Biochemist: A phenylalanine sits on a loop of this site, amid many acidic side chains. The target is molluscan WD repeat-containing protein 53: MTTLLSSGHTESVLSVDVSSDGKLIASGGEGGEICAWSIEGTLLHKSVHPDTDCTSVCFASLSNNLYVSTEDKIIIYDIRNLSQPVETLSGNQEEINQLVLDEKEKFLGACDDSGEIKIFDLQEKRVYKTLRHKHTNICATACFRPKKPWEIFTGGLDSKLIHWDFSRPKCLNQYNMQELQSNTSDTETYMVNPPFLHHLAASKNGKYLVGALENGILAVFDSSRKNIREVFSLYAHSQGVSQVHFVSDTKVLSGGNDCSIVLWDLEKSVSTETENDGTQAPAVNGGSEAANGSTQSHDAQNESVSHACKVTEIQHTGKINWMKPFLNNGCQHLAIADQSSNVTIMPLSI

The starting design is an 83-residue minibinder: MRLRRLFRELMDFDFDDVLEAIEKLYDGDDDDFAYAIEKIIKAVMNDGDVDKVVKDLDIREKRFVKKYLKQVLEDLKEKESEQ

In silico complex, binder last:
Amino acid sequence: MTTLLSSGHTESVLSVDVSSDGKLIASGGEGGEICAWSIEGTLLHKSVHPDTDCTSVCFASLSNNLYVSTEDKIIIYDIRNLSQPVETLSGNQEEINQLVLDEKEKFLGACDDSGEIKIFDLQEKRVYKTLRHKHTNICATACFRPKKPWEIFTGGLDSKLIHWDFSRPKCLNQYNMQELQSNTSDTETYMVNPPFLHHLAASKNGKYLVGALENGILAVFDSSRKNIREVFSLYAHSQGVSQVHFVSDTKVLSGGNDCSIVLWDLEKSVSTETENDGTQAPAVNGGSEAANGSTQSHDAQNESVSHACKVTEIQHTGKINWMKPFLNNGCQHLAIADQSSNVTIMPLSI
Amino acid sequence: MRLRRLFRELMDFDFDDVLEAIEKLYDGDDDDFAYAIEKIIKAVMNDGDVDKVVKDLDIREKRFVKKYLKQVLEDLKEKESEQ
């Protein structure tokens, strides 16, 4: 059953998160509005921080903390008493776009409009390191690398994905989405939007990293080795993609400006490529296969992979600002923030 | 709120100077974005209703409008300092 979280926000909702036990929902919006809700839709708390926007909310899973960005500040709440903020972290000099926690919740990453990422030490409650000088524009997203305690990925409106060791700190590699996308064929020449990188997600097992791009594409990387490697693109949305999330190690949700939400099974790309591997026919290579110059373009390959990987598509009623998959009593659900002042909670048939 | 403040800052500049700075957006490879940003900036400058314009933008649009608006403002401030 779809539930609307209404009568809390008075402006657009920009971010939503769900506590690890699936019982609390936090939402942040324009006008500095922060709301907390029960899963049943009861408003439990509202606070307002005038002259700001609340761009990111982030529950801890190993503590009772809720992290909320307001402008360039981070407010820490204790979910057991939301009426009193516990502390404020400072360090960013421009508006924060996303808050992220590492796996052990020792560090909080905050990327901002300057292109910097502040890494906060959550025990010391201060900036540990600043990742600077590599993004030439707004840093929109960050994603700590699973199983690599000192590594983080960042993305932004310079169309770059940057791989960091945040402890040194050092840029280990960078990937320009414009250059990667330009290797595709004719369809890419018709896209006028630079492939700004809006959101990153990594599978928990560390095998995949997926980037959500302004041109409607999901860039899929193999992240199983030291250096990541792009393996294919999914032609996911007819407009920019704002959100990507893993719901399992191999299944990804994407949401975009075309108001659609799409479920992908990344294993289907491998299945189409490897289905012939079990038919060993070694010595018959003497026959020249029809050397028909059927060199599939990268677009034809990616369209085929996109078709194979697509599981289902859901039409939403608005453009997606943020979404968060979560489990409630073992059943998959999705929380959606769009341009309305509501949050939508819906079950997923997965 | 950063985007609203950037627009309000823009409104303190002379409209002809703003138009000139917008033309520099077309020097990049992003002509369709430059055109979209030009229309948004002109709507704000002519109407003055920053809140209405900002409310019509989703999070993705807010990001790229911030990107280009910052570029326009930086060009305007650079021109002002040269005088």
């Amino acid at each position: 059953m779809t539930t609307l979280l209404s009568s809390g926000h008075t402006e657009s909702v920009l971010s939503v998160d769900v506590s690890s036990d699936g019982k609390l929902i936090a939402s942040g919006g324009e006008g500095g509005e922060i709301c907390a809700w029960s899963i049943e839709g009861t408003l439990l708390h509202k606070s307002v921080h005038p002259d700001t926007d609340c761009t990111s909310v982030c529950f801890a899973s190993l503590s009772n903390n809720l992290y909320v960005s307001t402008e360039d500040k981070i407010i820490i709440y204790d979910i057991r008493n939301l009426s009193q903020p516990v502390e404020t972290l400072s360090g960013n000099q421009e508006e924060i776009n996303q808050l992220v926690l590492d796996e052990k919740e020792k560090f909080l990453g905050a990327c901002d409009d300057s292109g910097e990422i502040k890494i906060f030490d959550l025990q010391e409650k201060r900036v540990y390191k600043t990742l600077r000088h590599k993004h030439t524009n707004i840093c929109a997203t960050a994603c700590f690398r699973p199983k690599k305690p000192w590594e983080i990925f960042t993305g932004g409106l310079d169309s770059k994905l940057i791989h960091w060791d945040f402890s040194r700190p050092k840029c280990l590699n960078q990937y320009n989405m414009q250059e990667l996308q330009s290797n595709t064929s004719d369809t890419e020449t018709y896209m006028v939007n630079p492939p700004f990188l809006h959101h990153l997600a990594a599978s928990k097992n560390g095998k995949y990293l997926v980037g959500a791009l302004e041109n409607g594409i999901l860039a899929v990387f193999d992240s199983s080795r030291k250096n990541i490697r792009e393996v294919f693109s999914l032609y996911a949305h007819s407009q920019g993609v704002s959100q990507v999330h893993f719901v399992s190690d191999t299944k990804v949700l994407s949401g975009g400006n075309d108001c659609s939400i799409v479920l992908w099974d990344l294993e289907k790309s491998v299945s189409t490529e490897t289905e012939n591997d079990g038919t060993q026919a070694p010595a018959v290579n003497g026959g020249s296969e029809a050397a028909n110059g059927s060199t599939q373009s990268h677009d034809a390959q990616n369209e085929s992979v996109s078709h194979a990987c697509k599981v289902t598509e859901i039409q939403h009623t608005g453009k997606i600002n943020w979404m968060k998959p979560f489990l409630n009593n073992g059943c998959q659900h999705l929380a959606i923030a769009d341009q309305s002042s509501n949050v939508t909670i819906m079950p997923l048939s997965i | 709120m950063r985007l609203r403040r950037l627009f309000r800052e823009l409104m303190d500049f002379d409209f002809d100077d703003v138009l000139e700075a917008i033309e520099k957006l077309y020097d990049g490879d992003d002509d369709d974005f430059a055109y979209a940003i030009e229309k948004i900036i002109k709507a704000v400058m002519n109407d003055g209703d920053v809140d209405k314009v900002v409310k019509d933008l989703d999070i993705r649009e807010k990001r790229f409008v911030k990107k280009y608006l910052k570029q326009v403002l930086e060009d305007l401030k650079e021109k002002e300092s040269e005088q």

Structural biologist: Every structure and binding outcome here is computed, not measured. That phenylalanine is the target's Phe196, and the binder's fifth helix supplies most of the interface.

Biochemist: On that helix, Lys62 forms a salt bridge with target Glu30. Does K62L give the target a stronger partner?

Structural biologist: No, a weaker one is predicted, with no reliable placement on the target. Leucine cannot pair with a carboxylate, which probably explains the loss. The starting design remains the current lead.

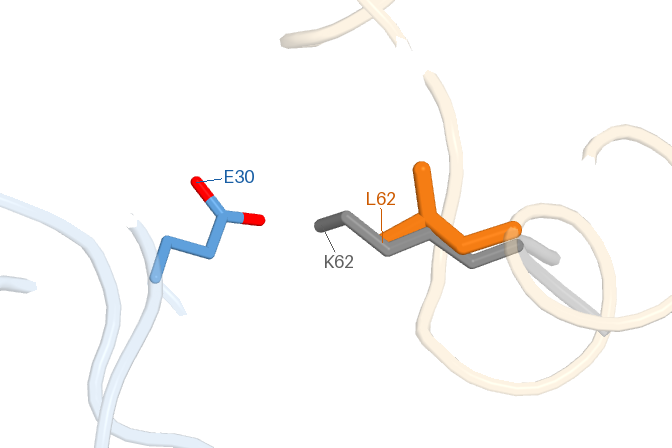
K62L beside target Glu30, with the old side chain gray, the new one orange and the target blue. Each close-up shows one of several predicted models, with close polar atoms joined by dashes; some don't hold up in repeat predictions, and the text doesn't count them.

Biochemist: Further along, Lys70 pairs with target Glu94 and hydrogen-bonds to the Asp113 backbone. How does K70R compare in affinity?

Structural biologist: It is predicted to outperform the current lead, and replaces it. Arginine keeps both interactions and also rests against Asp113, while binder Lys66 gains contact with target Ile138. The broader guanidinium group may cover this acidic patch better.

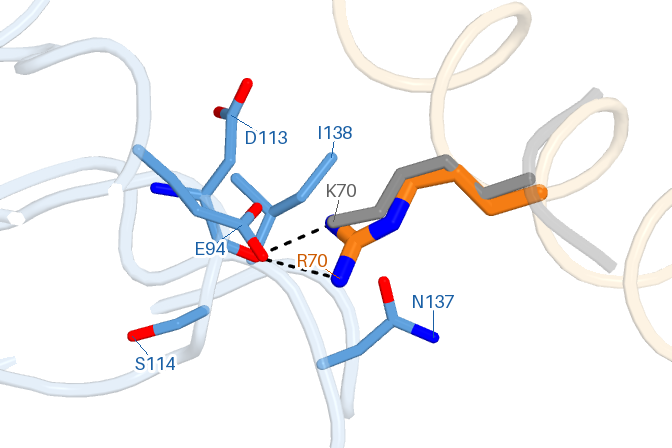
K70R with target Glu94, Asp113 and Ile138.

Biochemist: Arg4, in the binder's first helix, now only grazes target Glu30 and Asp53. Would R4F hold on more firmly?

Structural biologist: No, less firmly, by prediction. Phenylalanine finds no lasting contact, and binder Tyr68 loses touch with target Phe196. Even a loosely placed positive charge may help near these acids.

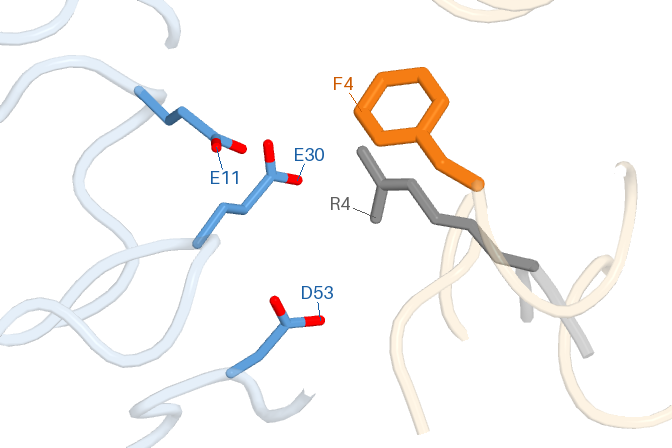
R4F with target Glu11, Glu30 and Asp53.

Biochemist: Binder loop residue Leu57 brushes target Gln339, while Ile59 in helix five lies against target Asn321 and makes a backbone hydrogen bond to it. What is predicted for L57V/I59L?

Structural biologist: Decline. It is a large one, leaving no trustworthy pose. Both mutations move a side-chain branch point, which might disturb packing where loop meets helix, but this variant cannot separate them.

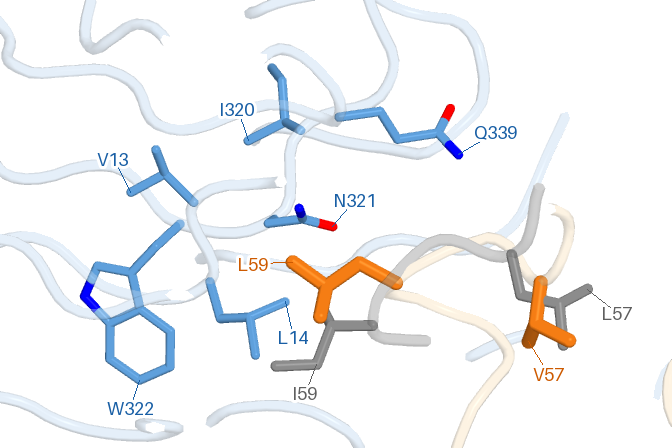
L57V/I59L laid onto the earlier design's pose, near target Leu14, Asn321 and Gln339.

Biochemist: Asp32 in binder helix three touches target Val192, and Lys67 in helix five meets target Asn137, Leu157 and Phe196. Is D32F/K67Y a stronger or weaker binder?

Structural biologist: Weaker, as modelled. Phe32 reaches target Pro194 and Phe196, but Tyr67 keeps only Asn137, and contacts with target Ile138 and Lys319 disappear. Lysine's flexible chain may fit where a rigid ring cannot, though either mutation could be responsible.

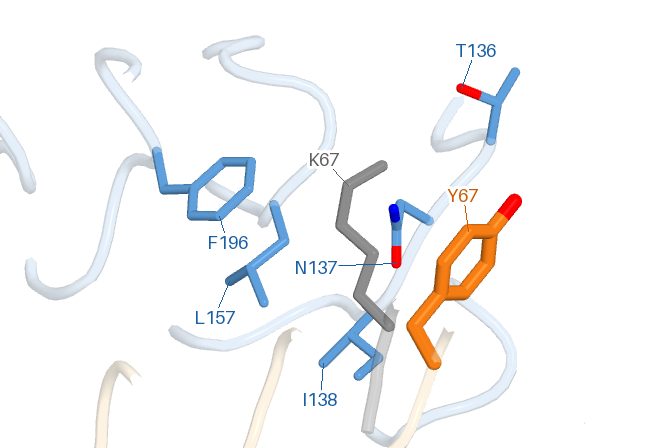
K67Y with target Asn137, Leu157 and Phe196.

Biochemist: Back at binder Arg4, with its light touch on target Glu30 and Asp53, does R4N make a stronger partner?

Structural biologist: No, a weaker one is expected. Asparagine makes no stable contact, and binder Met1 loses its hold on target Asp51, Thr52 and Asp53, with binder Arg2 partly taking over. Both aromatic and polar replacements fare worse, suggesting that the charge matters.

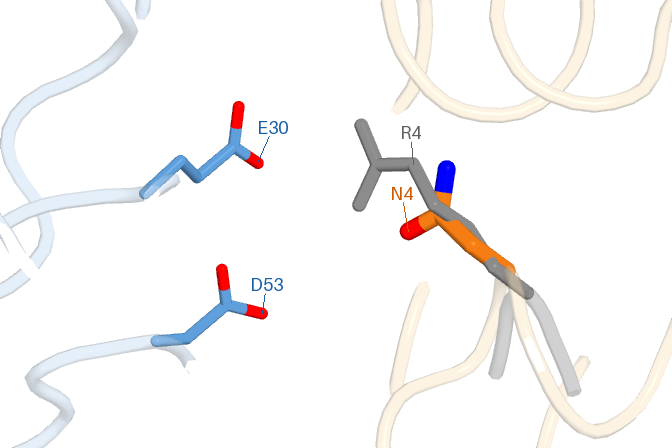
R4N with target Glu30 and Asp53.

Biochemist: Arg5 in binder helix one pairs with target Glu71, and Glu61 in helix five with target Lys319. How does R5F/E61P compare with the current lead?

Structural biologist: It falls far short in predicted affinity, and its position on the target is uncertain. Neither salt bridge can form, and proline may also strain the helix. The individual costs are unknown.

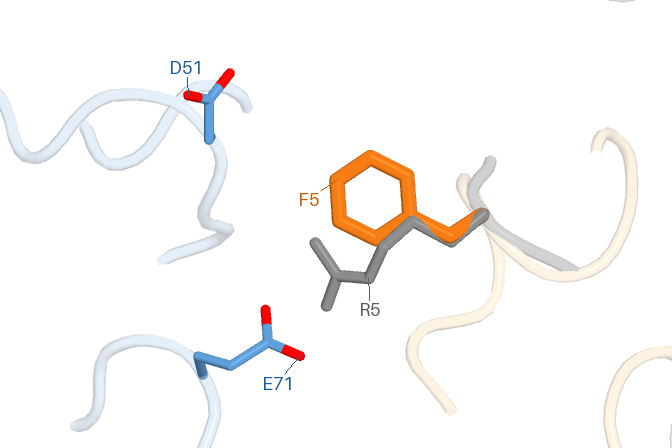
R5F laid onto the earlier design's pose, near target Asp51 and Glu71.

Biochemist: R5K/R63L changes that same Glu71 partner, plus Arg63 in helix five, which contacts target Ala140 and Leu157 and hydrogen-bonds to His198. Would it grip more firmly?

Structural biologist: No, the computed grip is looser. Lys5 has no steady partner, Leu63 only skims its surroundings, and the bridge to target Lys319 passes from binder Glu61 to Asp58. Arginine's reach and hydrogen bonding may matter at either position or both.

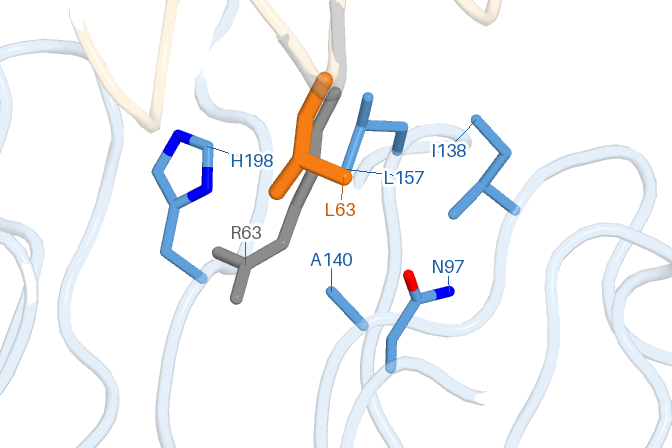
R63L with target Asn97, Ala140, Leu157 and His198.

Biochemist: Binder Lys62 and Arg70 bridge to target Glu30 and Glu94, respectively. What is the prediction for K62Y/R70E?

Structural biologist: Decline. The drop is steep, and no dependable pose emerges. One positive charge is removed and another reversed beside target acids, so lost attraction and added repulsion may both contribute.

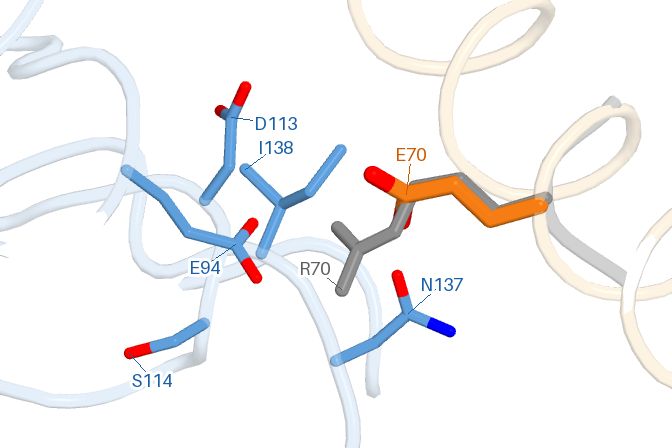
R70E laid onto the earlier design's pose, near target Glu94 and Asp113.

Biochemist: Ala34 in binder helix three has no consistent target contact, while Phe64 in helix five leans on target Phe196 and Glu214. Would you call A34P/F64I stronger or weaker?

Structural biologist: Stronger in the predictions, so both mutations join K70R in the current lead. Ile64 keeps those neighbors and adds target His198, while Pro34 just brushes target Asn193. Binder Arg63 switches its hydrogen bond from target His198 to Asn97. The smaller, branched isoleucine may let the helix settle better, but proline could contribute too.

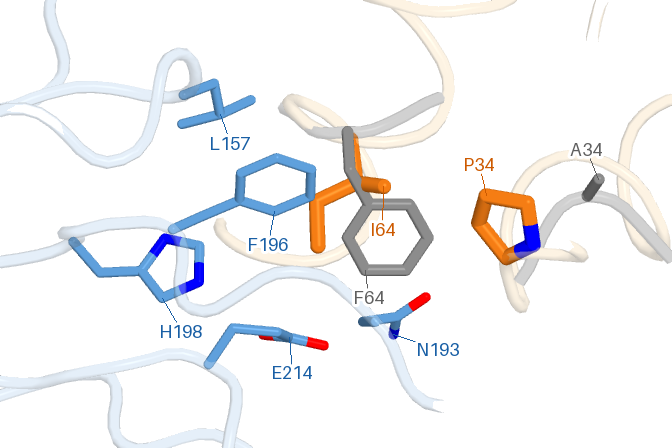
A34P/F64I with target Asn193, Phe196, His198 and Glu214.

Biochemist: Arg60 in helix five pairs with target Glu214, hydrogen-bonds to Asn257 and touches His198 and Gly240. Does R60Y give the target a stronger partner?

Structural biologist: No, an equivalent one is predicted, and arginine stays. Tyrosine packs against target His198 and Ser242 and hydrogen-bonds to their backbones. The binder also shifts, rearranging its N-terminal contacts. The new interactions may offset the lost salt bridge.

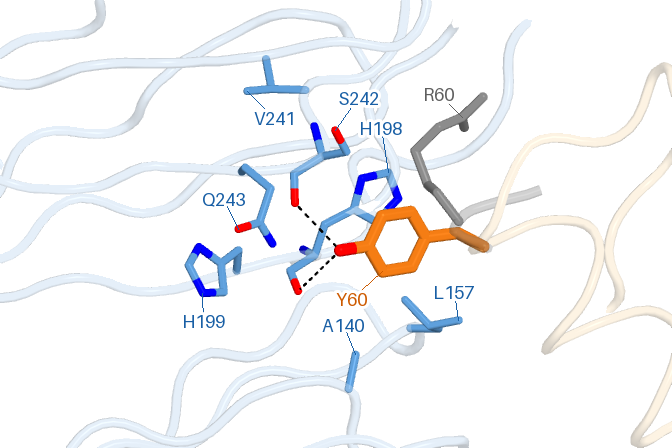
R60Y with target His198 and Ser242.

Biochemist: Asp56 in binder helix four hydrogen-bonds through its backbone to target Gln339. How does D56N compare?

Structural biologist: Its predicted affinity closely matches the current lead's, and it is not kept. The bond persists, as one would expect when the side chain takes no part in it.

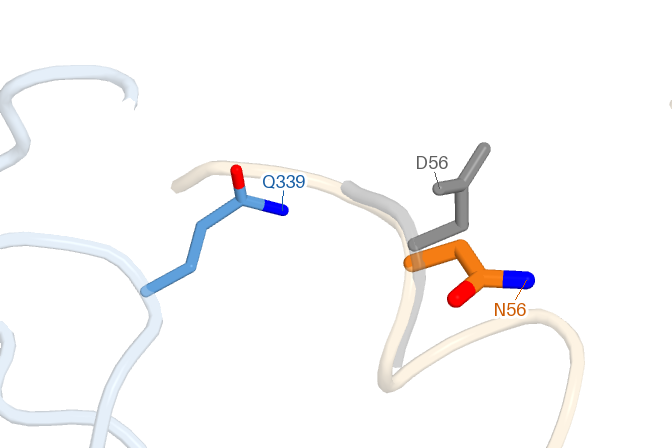
D56N beside target Gln339.

Biochemist: Binder Pro34 grazes target Asn193, and binder Arg63 now hydrogen-bonds to both the side chain and backbone of target Asn97. Would P34H/R63W hold more firmly?

Structural biologist: No, far less firmly, as modelled. His34 finds no regular partner. Trp63 keeps a bond to Asn97 and touches target Ala140, Leu157 and His198, but the backbone bond goes. Binder Ile64 loses His198, and binder Asp32 sits near the like-charged target Glu214. The bulky ring may crowd the site, though its effect is not isolated.

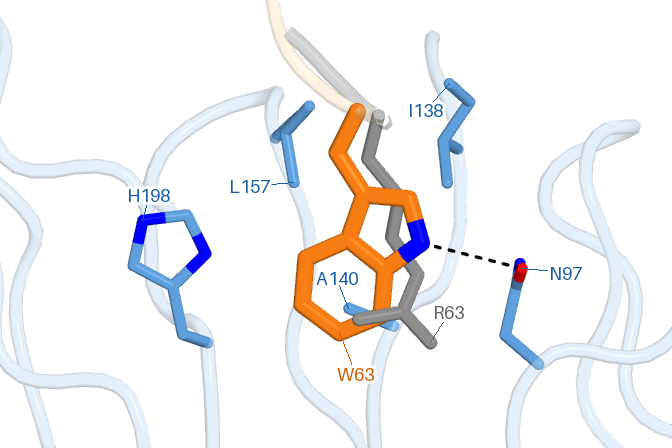
R63W with target Asn97, Ala140, Leu157 and His198.

Biochemist: Binder loop residue Asp58 hydrogen-bonds to target Asn257 and touches Lys319 and Gln339. Its neighbor Ile59 rests on target Leu14 and Asn321. What is predicted for D58S/I59L?

Structural biologist: Improvement. This becomes the current lead. Both residues keep the same partners, so the contacts do not explain the gain. Leucine is evidently acceptable alongside Ser58, which suggests the L57V/I59L loss comes from valine or from that pairing.

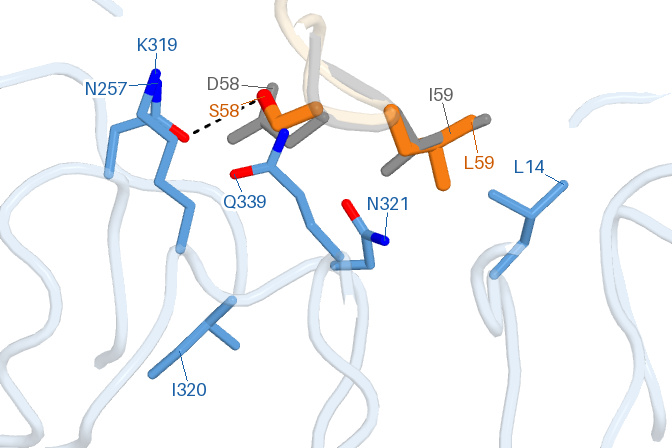
D58S/I59L with target Leu14, Asn257, Lys319, Asn321 and Gln339.

Biochemist: Which design is best overall?

Structural biologist: The one carrying A34P/D58S/I59L/F64I/K70R, predicted to bind far better than the start, with a confidently modelled interface: MRLRRLFRELMDFDFDDVLEAIEKLYDGDDDDFPYAIEKIIKAVMNDGDVDKVVKDLSLREKRIVKKYLRQVLEDLKEKESEQ

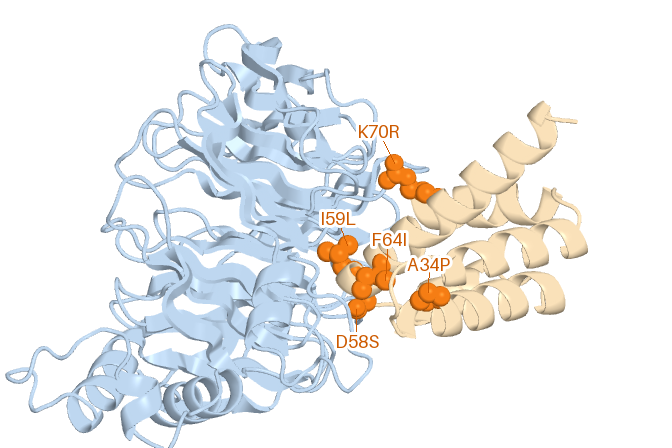
The final complex, with the target pale blue, the binder pale orange and the side chains that differ from the start as orange spheres.

Biochemist: What does this target want from a binder?

Structural biologist: The predictions favor long, positive side chains facing its acids: binder Arg4 and Lys62 at Glu30, Arg5 at Glu71, Lys66 at Glu95 and Asp113, and arginine over lysine at position 70, by Glu94. Binder Glu61 complements target Lys319, and binder Arg63 supplies hydrogen bonds to target Asn97.

Around target Phe196, the best design packs Phe33, Ile64, Lys67 and Tyr68. It also places a small hydrogen-bonding residue at binder position 58 and an aliphatic one at 59, though these gains, like those at 34 and 64, are seen only in pairs. Binder position 56 tolerates asparagine, and 60 tolerates tyrosine.

The predictions disfavor removing or reversing the charges that face the acids. Paired variants also counsel against leucine or tryptophan at binder position 63, valine at 57, proline at 61, and aromatic rings at 32 and 67.